User: The target is a bacterial YafQ family toxin from a type II toxin-antitoxin system: MLNLNWSSKYKKDFKNCIKRNYDLSLIETVINTLRIPEPLPAKYYNHLLQGDYKGCQECHIAPDWLLIYQVFDNELYLIRTGTHSDLFE

The starting nanobody, numbered sequentially along its chain, is: QWQLVESGGGLVQAGGSLRLSCTASGFTVSSYIMGWYRQTAGNEREWVALITRYGFTAYADSVKGRFTISRDNAKNTVYLQMNSLKPEDTAVYYCTASRSFRPTRGDQYWGQGTPVTVSS

Predicted complex (target, then binder):
């Protein structure tokens, strides 16, 4: 399994998810799946990002709830999470 | 039957410390998001801290830097280390577990609470 780490912005984003009363079990399920170094199931719609997030991937936790992450050197690095507006506007 | 038992509350002077314990029976604490809430008289329960199944922790702004949530899987117990206590921290503290964690309430199991009083 990949080692798990996260950015300081991810910590702030996660707290925003708490304030929005999101079901936190959903993001935990996605993270557990990503820690297994196998292709992500298609239902999560993962893809490479461009621009400011070049080198990162995104996947969908739920409608309008995204996770931006990076896999490098046996590590899963959680960059950001939130709505499309939170992350790209 | 699921049960959560809080302990470790009491009377402490401002600036002091307490460690609350929450021992679970009927389930394994590492299989759920575990949390702490607190309640003062006449108010709704306020979220304080959580620990996810994979060990990520989060805190309410009012306690960040002073409180630490942790988990001991061998003892099936979750802790809240409370340092630099303030009179504003006076409350009944409740431990929770949930399969579907929604911070403002959801399908959560609650302990009976442990009272904490911080004197000035």
């Amino acid at each position: 399994m990949l080692n798990l780490n996260w950015s300081s912005k991810y910590k702030k984003d996660f707290k925003n998810c708490i304030k929005r009363n999101y079901d936190l079990s959903l993001i935990e399920t996605v993270i557990n799946t990503l820690r297994i170094p196998e292709p992500l199931p298609a239902k999560y719609y993962n893809h490479l990002l461009q621009g400011d997030y070049k080198g990162c991937q995104e996947c969908h936790i739920a409608p309008d709830w995204l996770l931006i992450y990076q896999v490098f050197d046996n590590e899963l690095y959680l960059i950001r999470t939130g709505t499309h507006s939170d992350l790209f506007e | 039957q699921w049960q959560l038992v809080e302990s470790g509350g009491g009377l402490v002077q401002a600036g002091g410390s307490l460690r609350l314990s929450c021992t679970a029976s009927g389930f394994t604490v590492s299989s759920y998001i575990m949390g702490w809430y607190r309640q003062t008289a006449g108010n709704e329960r306020e979220w304080v801290a959580l620990i996810t199944r994979y060990g990520f922790t989060a805190y309410a702004d009012s306690v960040k830097g002073r409180f630490t949530i942790s988990r001991d899987n061998a003892k099936n117990t979750v802790y809240l280390q409370m340092n630099s206590l303030k009179p504003e921290d006076t409350a009944v503290y409740y431990c929770t577990a949930s399969r579907s964690f929604r911070p403002t309430r959801g399908d959560q199991y609650w302990g009976q609470g442990t009272p904490v009083t911080v004197s000035s």

How does it sit?

Reply: Every structure and binding outcome here comes from computation rather than measurement. In the binder's CDR2, F56 lies against target W6, Y10, K11 and F14, while T52, R53 and Y54 gather around target E28. Framework W47 and CDR2 L50 cover target I18, on a helix. CDR3 follows the target's loop through N21 and D23 to L24.

User: Binder T52 touches and hydrogen-bonds to target E28. What's the verdict on T52F?

Reply: Unfavourable, with far weaker predicted binding. The mutant has no reliable pose. A phenyl ring cannot replace the hydroxyl's hydrogen bond and probably crowds the site. The starting design remains the incumbent, the best so far, on which each mutant is built.

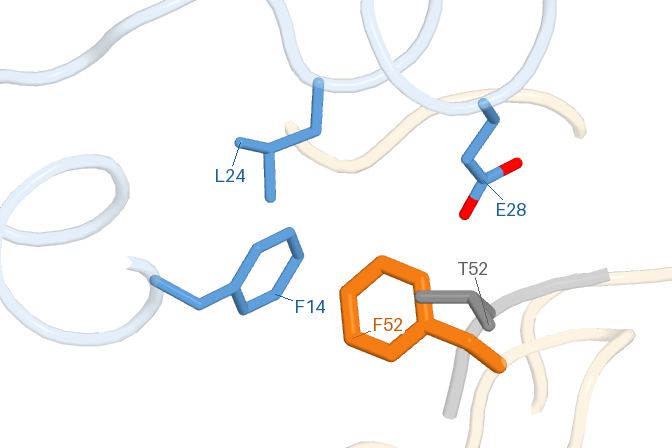
Binder swap T52F, with the old side chain gray, the new one orange, and target F14, L24 and E28 blue. Dashes in these pictures mark polar contacts in a single prediction; the text follows the consensus of the predictions, so the two can differ.

User: Binder T104 in CDR3 hydrogen-bonds to target N21, as T52 does to target E28. Would the nanobody bind better or worse after T52A+T104N?

Reply: Worse, by prediction, and its placement is uncertain. Losing the hydroxyl at 52 may matter, but the two swaps cannot be separated.

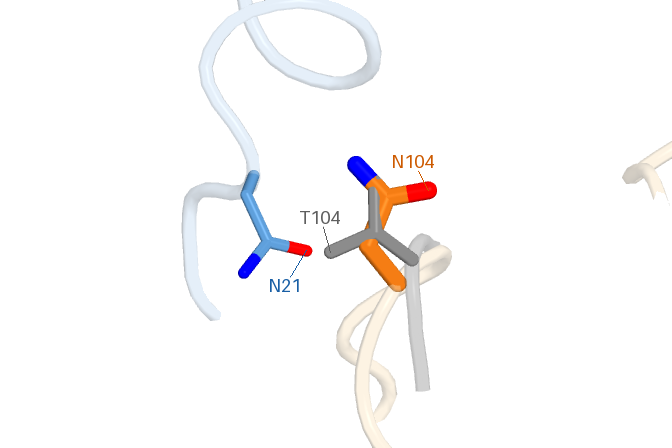
T104N beside target N21.

User: In CDR3, R99 grazes target S25, while R102 rests on target D23 and hydrogen-bonds to N21's backbone. Does binding get worse or better with R99E+R102S?

Reply: Far worse is the prediction, with no dependable pose. Removing two positive charges and adding a negative one plausibly suits the acidic target D23 poorly.

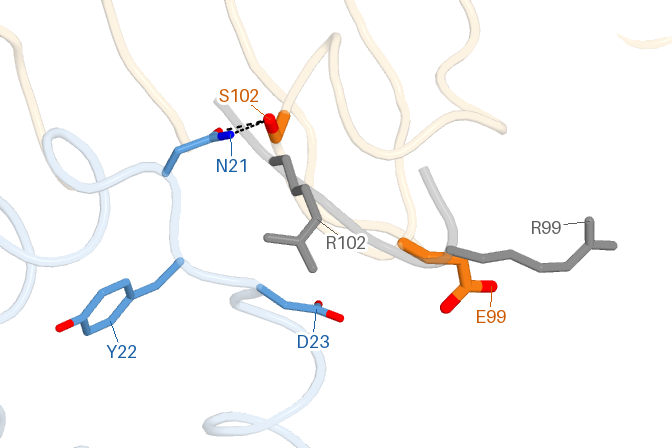
R99E+R102S with target N21, Y22 and D23.

User: Binder F101 touches target L24, backbone hydrogen bond included, and P103 meets target I18 and N21. True or false: relative to the incumbent, F101L+P103Y would favour binding.

Reply: False; it is predicted to disfavour binding strongly. No convincing complex emerges. Changing both residues may reshape CDR3 where it follows the target's loop.

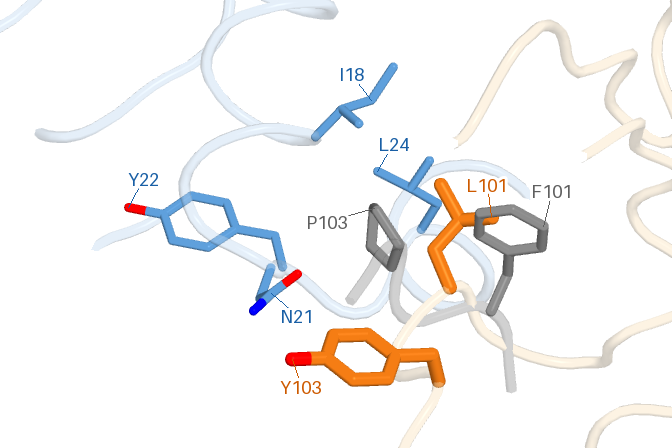
F101L+P103Y with target I18, N21, Y22 and L24.

User: Binder F56 sits among target W6, Y10, K11 and F14. Would F56W count as affinity-maturing?

Reply: No, it sharply erodes predicted affinity. The nanobody cannot be placed reliably, perhaps because tryptophan's double ring is too large for this aromatic patch.

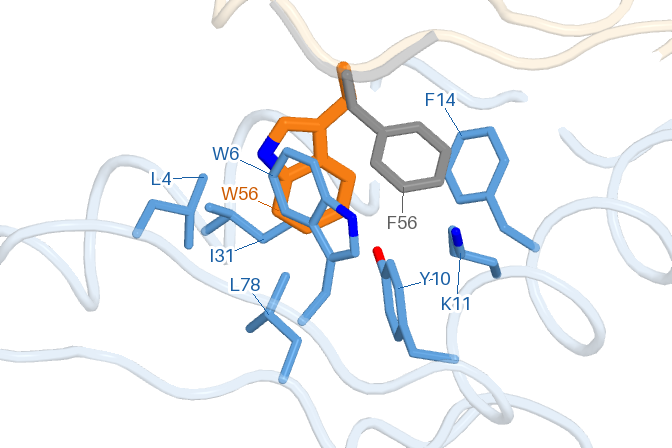
F56W laid onto the incumbent's pose, with target L4, W6, Y10, K11, F14, I31 and L78.

User: F56W+F101N changes that same ring and the one against target L24. Will the target be bound less tightly?

Reply: Yes, far less tightly in the prediction, with the pose unresolved. F56W alone already does great damage, so this says little about F101N.

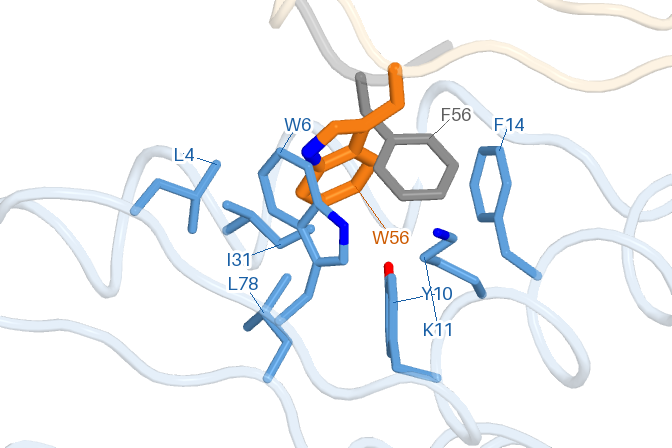
F56W from the double mutant, with target residues including W6, Y10 and F14.

User: Binder L50 covers target I18, and F56 the aromatic patch. What's the verdict on L50G+F56S?

Reply: Unfavourable: computed binding is much weaker, and no clear pose forms. Both swaps remove hydrophobic bulk, probably leaving too little to bury against the target.

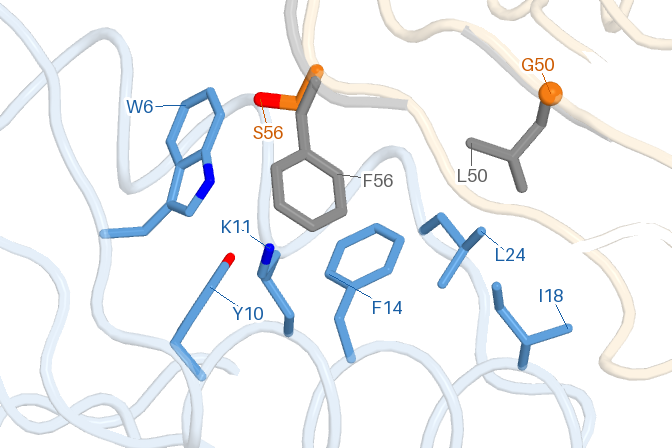
L50G+F56S laid onto the incumbent's pose, with target residues including W6, F14 and I18.

User: Would the nanobody bind better or worse after F56G alone, which removes the ring facing target W6, Y10, K11 and F14?

Reply: Much worse, the prediction says, without a trustworthy pose. Glycine presumably leaves the patch uncovered and may loosen CDR2.

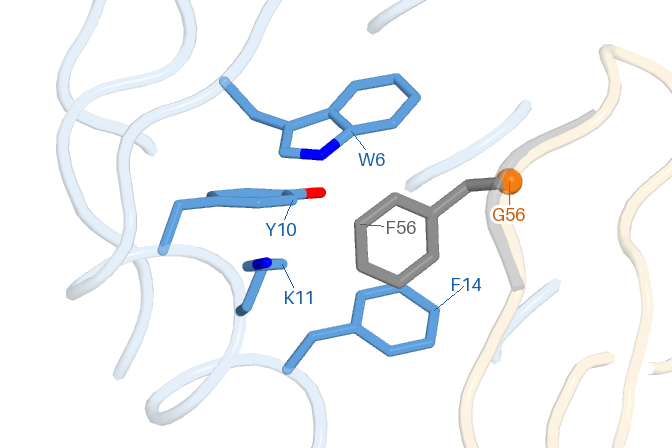
F56G laid onto the incumbent's pose, with target W6, Y10, K11 and F14.

User: Binder T104 touches target N21 and hydrogen-bonds to it through both backbone and side chain. Does binding get worse or better with T104I?

Reply: Better, as modelled. I104 gives up the side-chain bond, keeps the backbone bond, and leans on target K19 as well as N21. Binder R105 gains a backbone bond to N21, and P103 replaces F101 in packing against target L24. The added nonpolar contact may outweigh the lost hydroxyl. This mutant becomes the incumbent.

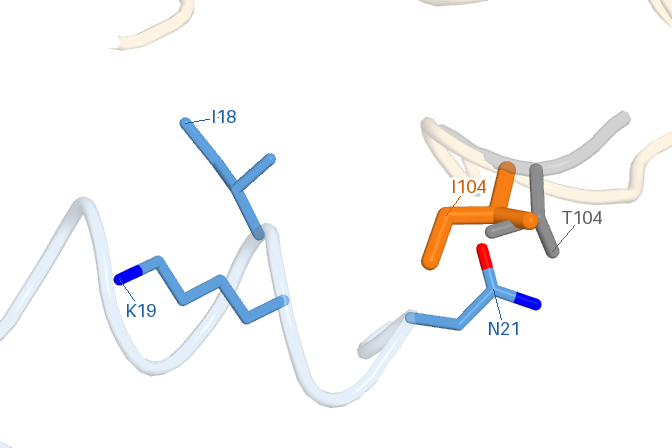
T104I with target I18, K19 and N21.

User: Binder R53 lies against target E28 and bonds to it through its backbone, while S100 hydrogen-bonds to target D23. True or false: R53H+S100D would favour binding.

Reply: False; predicted binding falls steeply, and the pose is undetermined. Both swaps make the binder less positive beside acidic target residues, a likely mismatch.

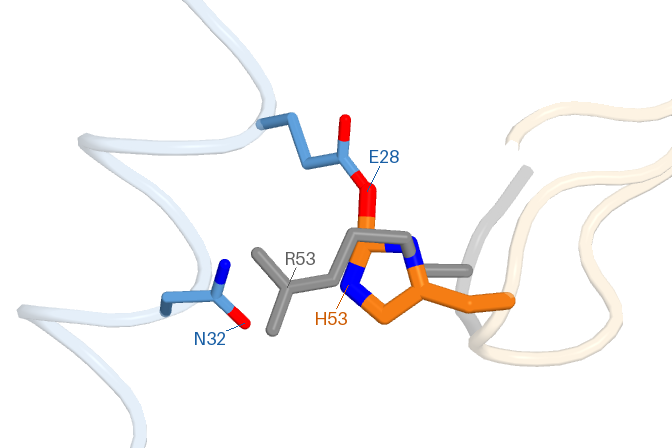
R53H with target E28 and N32.

User: Binder F56 still contacts target W6, Y10, K11 and F14. Would F56L be an affinity-maturing change?

Reply: Yes, it matures predicted affinity. L56 keeps target W6, Y10 and F14 but releases K11. Binder T52 now reaches target F14, and Y59's backbone hydrogen-bonds to target K15. Leucine may let CDR2 settle closer while still covering the patch, as glycine cannot. F56L joins T104I in the incumbent.

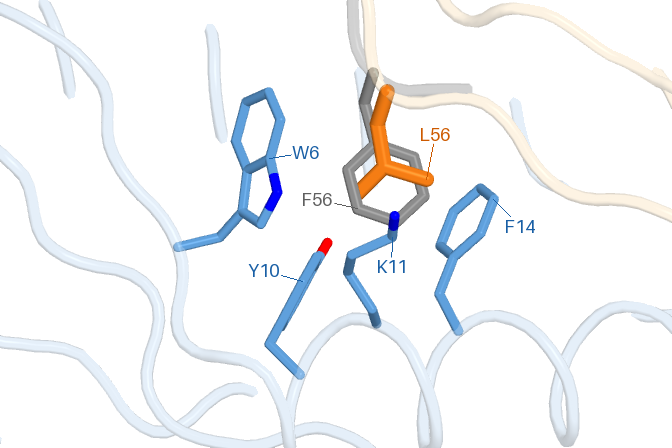
F56L with target W6, Y10, K11 and F14.

User: Binder T52 now touches target F14 and E28. Will the target be bound less tightly after T52V?

Reply: Yes, far less tightly, as computed. V52 keeps F14 but loses E28, perhaps because a methyl suits that carboxylate less than a hydroxyl does. Binder P103 leaves target L24, and R105 loses its bond to target N21. However, binder R53 gains a salt bridge to E28 and F101 regains L24, so the contacts don't explain the size of the drop.

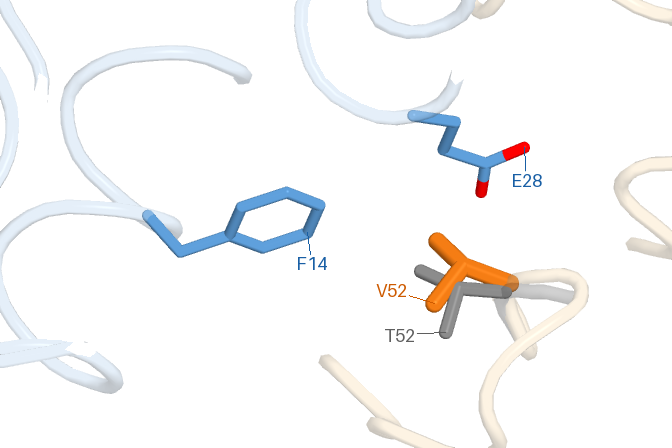
T52V with target F14 and E28.

User: T52V+P103L pairs that swap with replacing the proline against target I18, N21 and L24. What's the verdict?

Reply: Favourable: predicted binding improves. V52 again touches only target F14, while L103 rests on target I18 and makes a backbone hydrogen bond to N21. Binder F101 regains target L24, though CDR3 loses backbone bonds to target S25 and D23, along with I104's packing against N21.

Since T52V alone hurts, P103L makes the difference here, possibly because leucine has the backbone NH that proline lacks. Whether valine helps alongside it is unknown. Both swaps enter the incumbent.

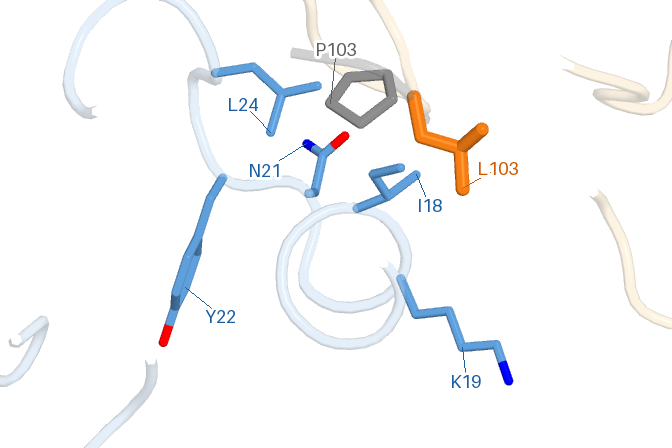
P103L with target I18, K19, N21, Y22 and L24.

User: Binder L103 touches target I18, and both L103 and I104 bond to target N21 through their backbones. Would binding be better or worse after L103R+I104T?

Reply: Worse, according to the prediction. Those contacts persist, R103 adds hydrogen bonds to the backbone of target I18 and K19, and T104 adds packing and a side-chain bond to N21. Polar groups must shed water to bind, and these bonds may not repay that cost.

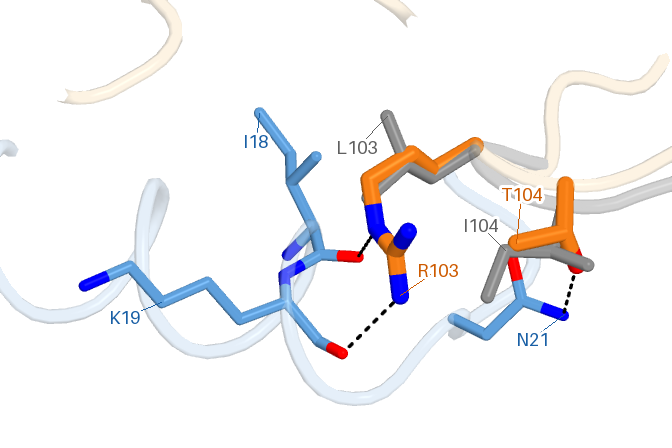
L103R+I104T with target I18, K19 and N21.

User: Binder L50 meets target I18, and S100 hydrogen-bonds to target D23. Does binding get worse or better with L50Y+S100N?

Reply: It is expected to get far worse, and no credible pose appears. Tyrosine may be too bulky beside I18, though either swap could be responsible.

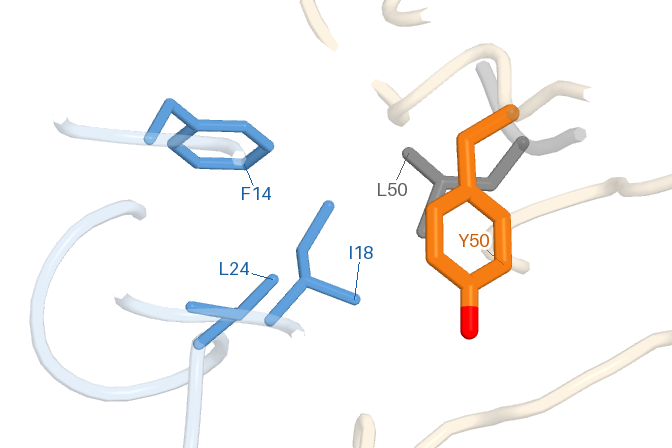
L50Y with target F14, I18 and L24.

User: Binder Y59's backbone bonds to target K15, while L103 engages target I18 and N21. True or false: Y59I+L103M would favour binding.

Reply: True, as predicted. Those contacts survive, and M103 also reaches target K19. Binder T57 gains backbone and side-chain hydrogen bonds to target K11, while S100 loses its bond to target D23. Methionine's reach, a shift in CDR2, or both could account for the gain. The incumbent takes both swaps.

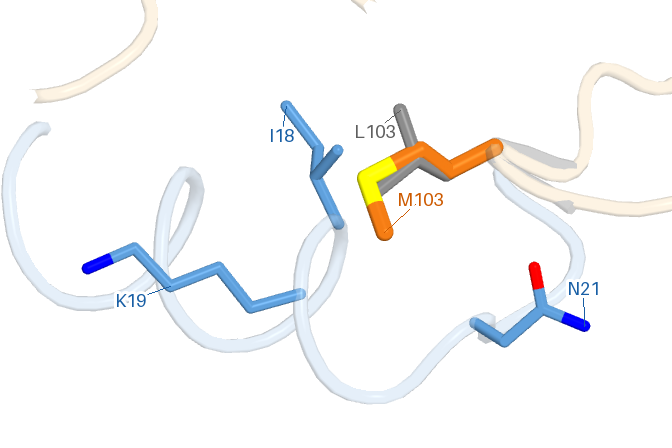
L103M with target I18, K19 and N21.

User: Binder I104 now holds target N21 only through its backbone. Would I104Y be affinity-maturing?

Reply: No, predicted affinity stays about flat. Y104 keeps the bond and also rests against N21, which apparently adds little. The incumbent keeps I104.

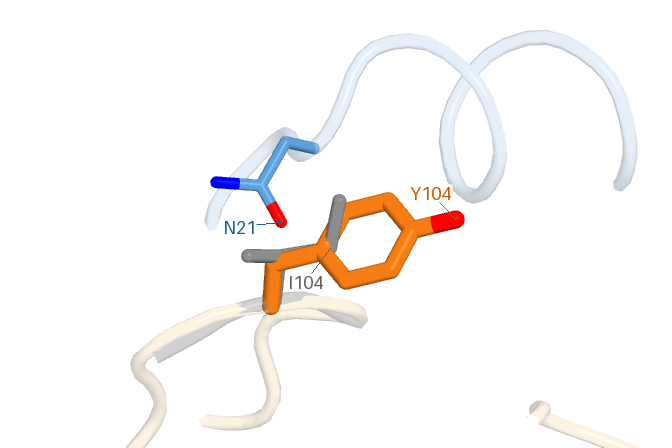
I104Y beside target N21.

User: Binder Y54 contacts target L4, W6, E28 and I31 and hydrogen-bonds to Y10, while binder L56 covers target W6, Y10 and F14. Will the target be bound less tightly after Y54R+L56Y?

Reply: Yes, modelled binding is far weaker, with no settled pose. A charge and a larger polar ring probably fit this mostly hydrophobic surface badly, though their shares are unclear.

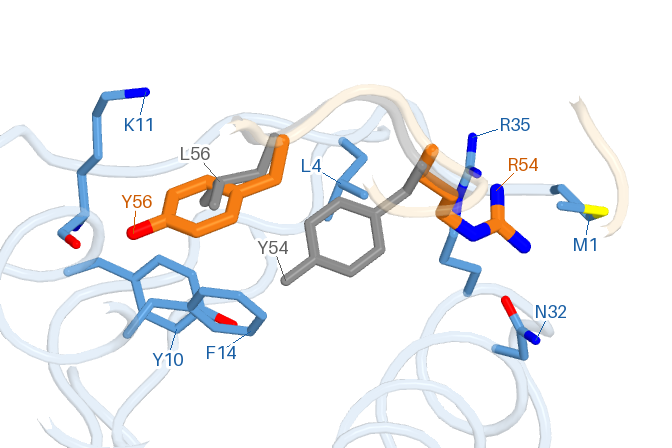
Y54R+L56Y laid onto the incumbent's pose, with target residues including L4, Y10, F14 and R35.

User: What's the verdict on L56F, restoring the original ring where leucine meets target W6, Y10 and F14?

Reply: Unfavourable, with weaker predicted binding. F56 adds contact with target K11, and binder I33, V52 and S100 pick up target L24, E28 and D23, respectively. But binder T57 loses its hydrogen bonds to K11, suggesting again that the ring hinders a close CDR2 fit. L56 stays.

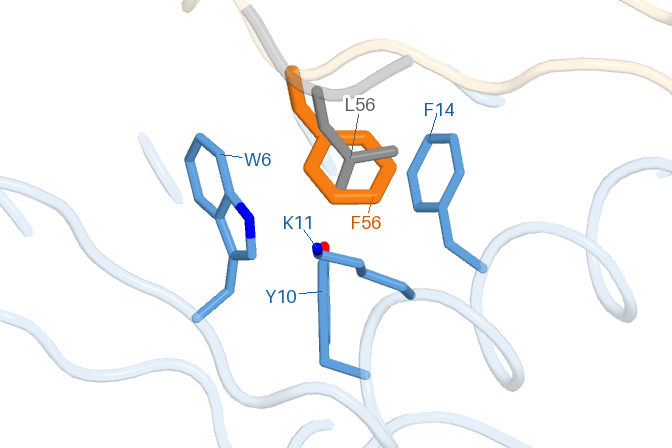
L56F with target W6, Y10, K11 and F14.

User: Which design comes out best overall?

Reply: The one carrying T52V+F56L+Y59I+P103M+T104I, predicted to bind far better than the start, with a confidently modelled interface: QWQLVESGGGLVQAGGSLRLSCTASGFTVSSYIMGWYRQTAGNEREWVALIVRYGLTAIADSVKGRFTISRDNAKNTVYLQMNSLKPEDTAVYYCTASRSFRMIRGDQYWGQGTPVTVSS

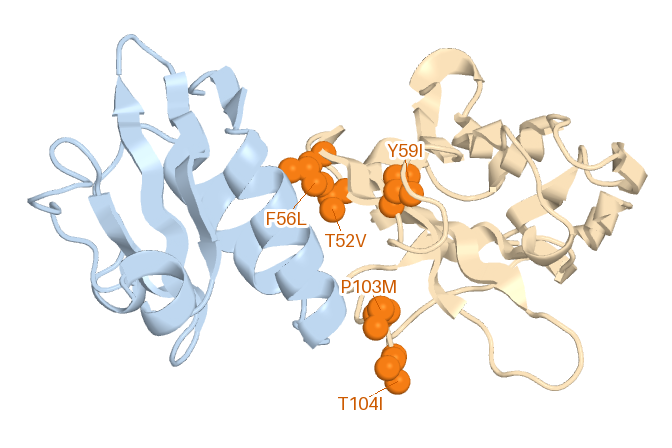
The whole final complex, with the target pale blue, the binder pale orange, and side chains that differ from the start as orange spheres.

User: What does this target want from a binder?

Reply: The predictions favour hydrophobic cover of target W6, Y10 and F14, with size mattering. At binder position 56, leucine beats phenylalanine, which far outdoes tryptophan or glycine. Beside it, the best design keeps Y54 across the target's L4, W6 and I31, R53 paired with target E28, and W47 and L50 over target I18.

In CDR3, they favour backbone hydrogen bonds to target N21 and L24, with largely nonpolar side chains: F101, methionine or leucine at 103, and isoleucine or tyrosine at 104. Position 52 seems to need a compact residue, and valine there succeeds only in designs that also replace P103.

They argue against bulk at 52 or 56 and against stripping away hydrophobic cover. Less certainly, since those swaps come in pairs, they disfavour making the binder more negative near target D23 and E28, or trading nonpolar side chains at 103 and 104 for extra hydrogen bonds.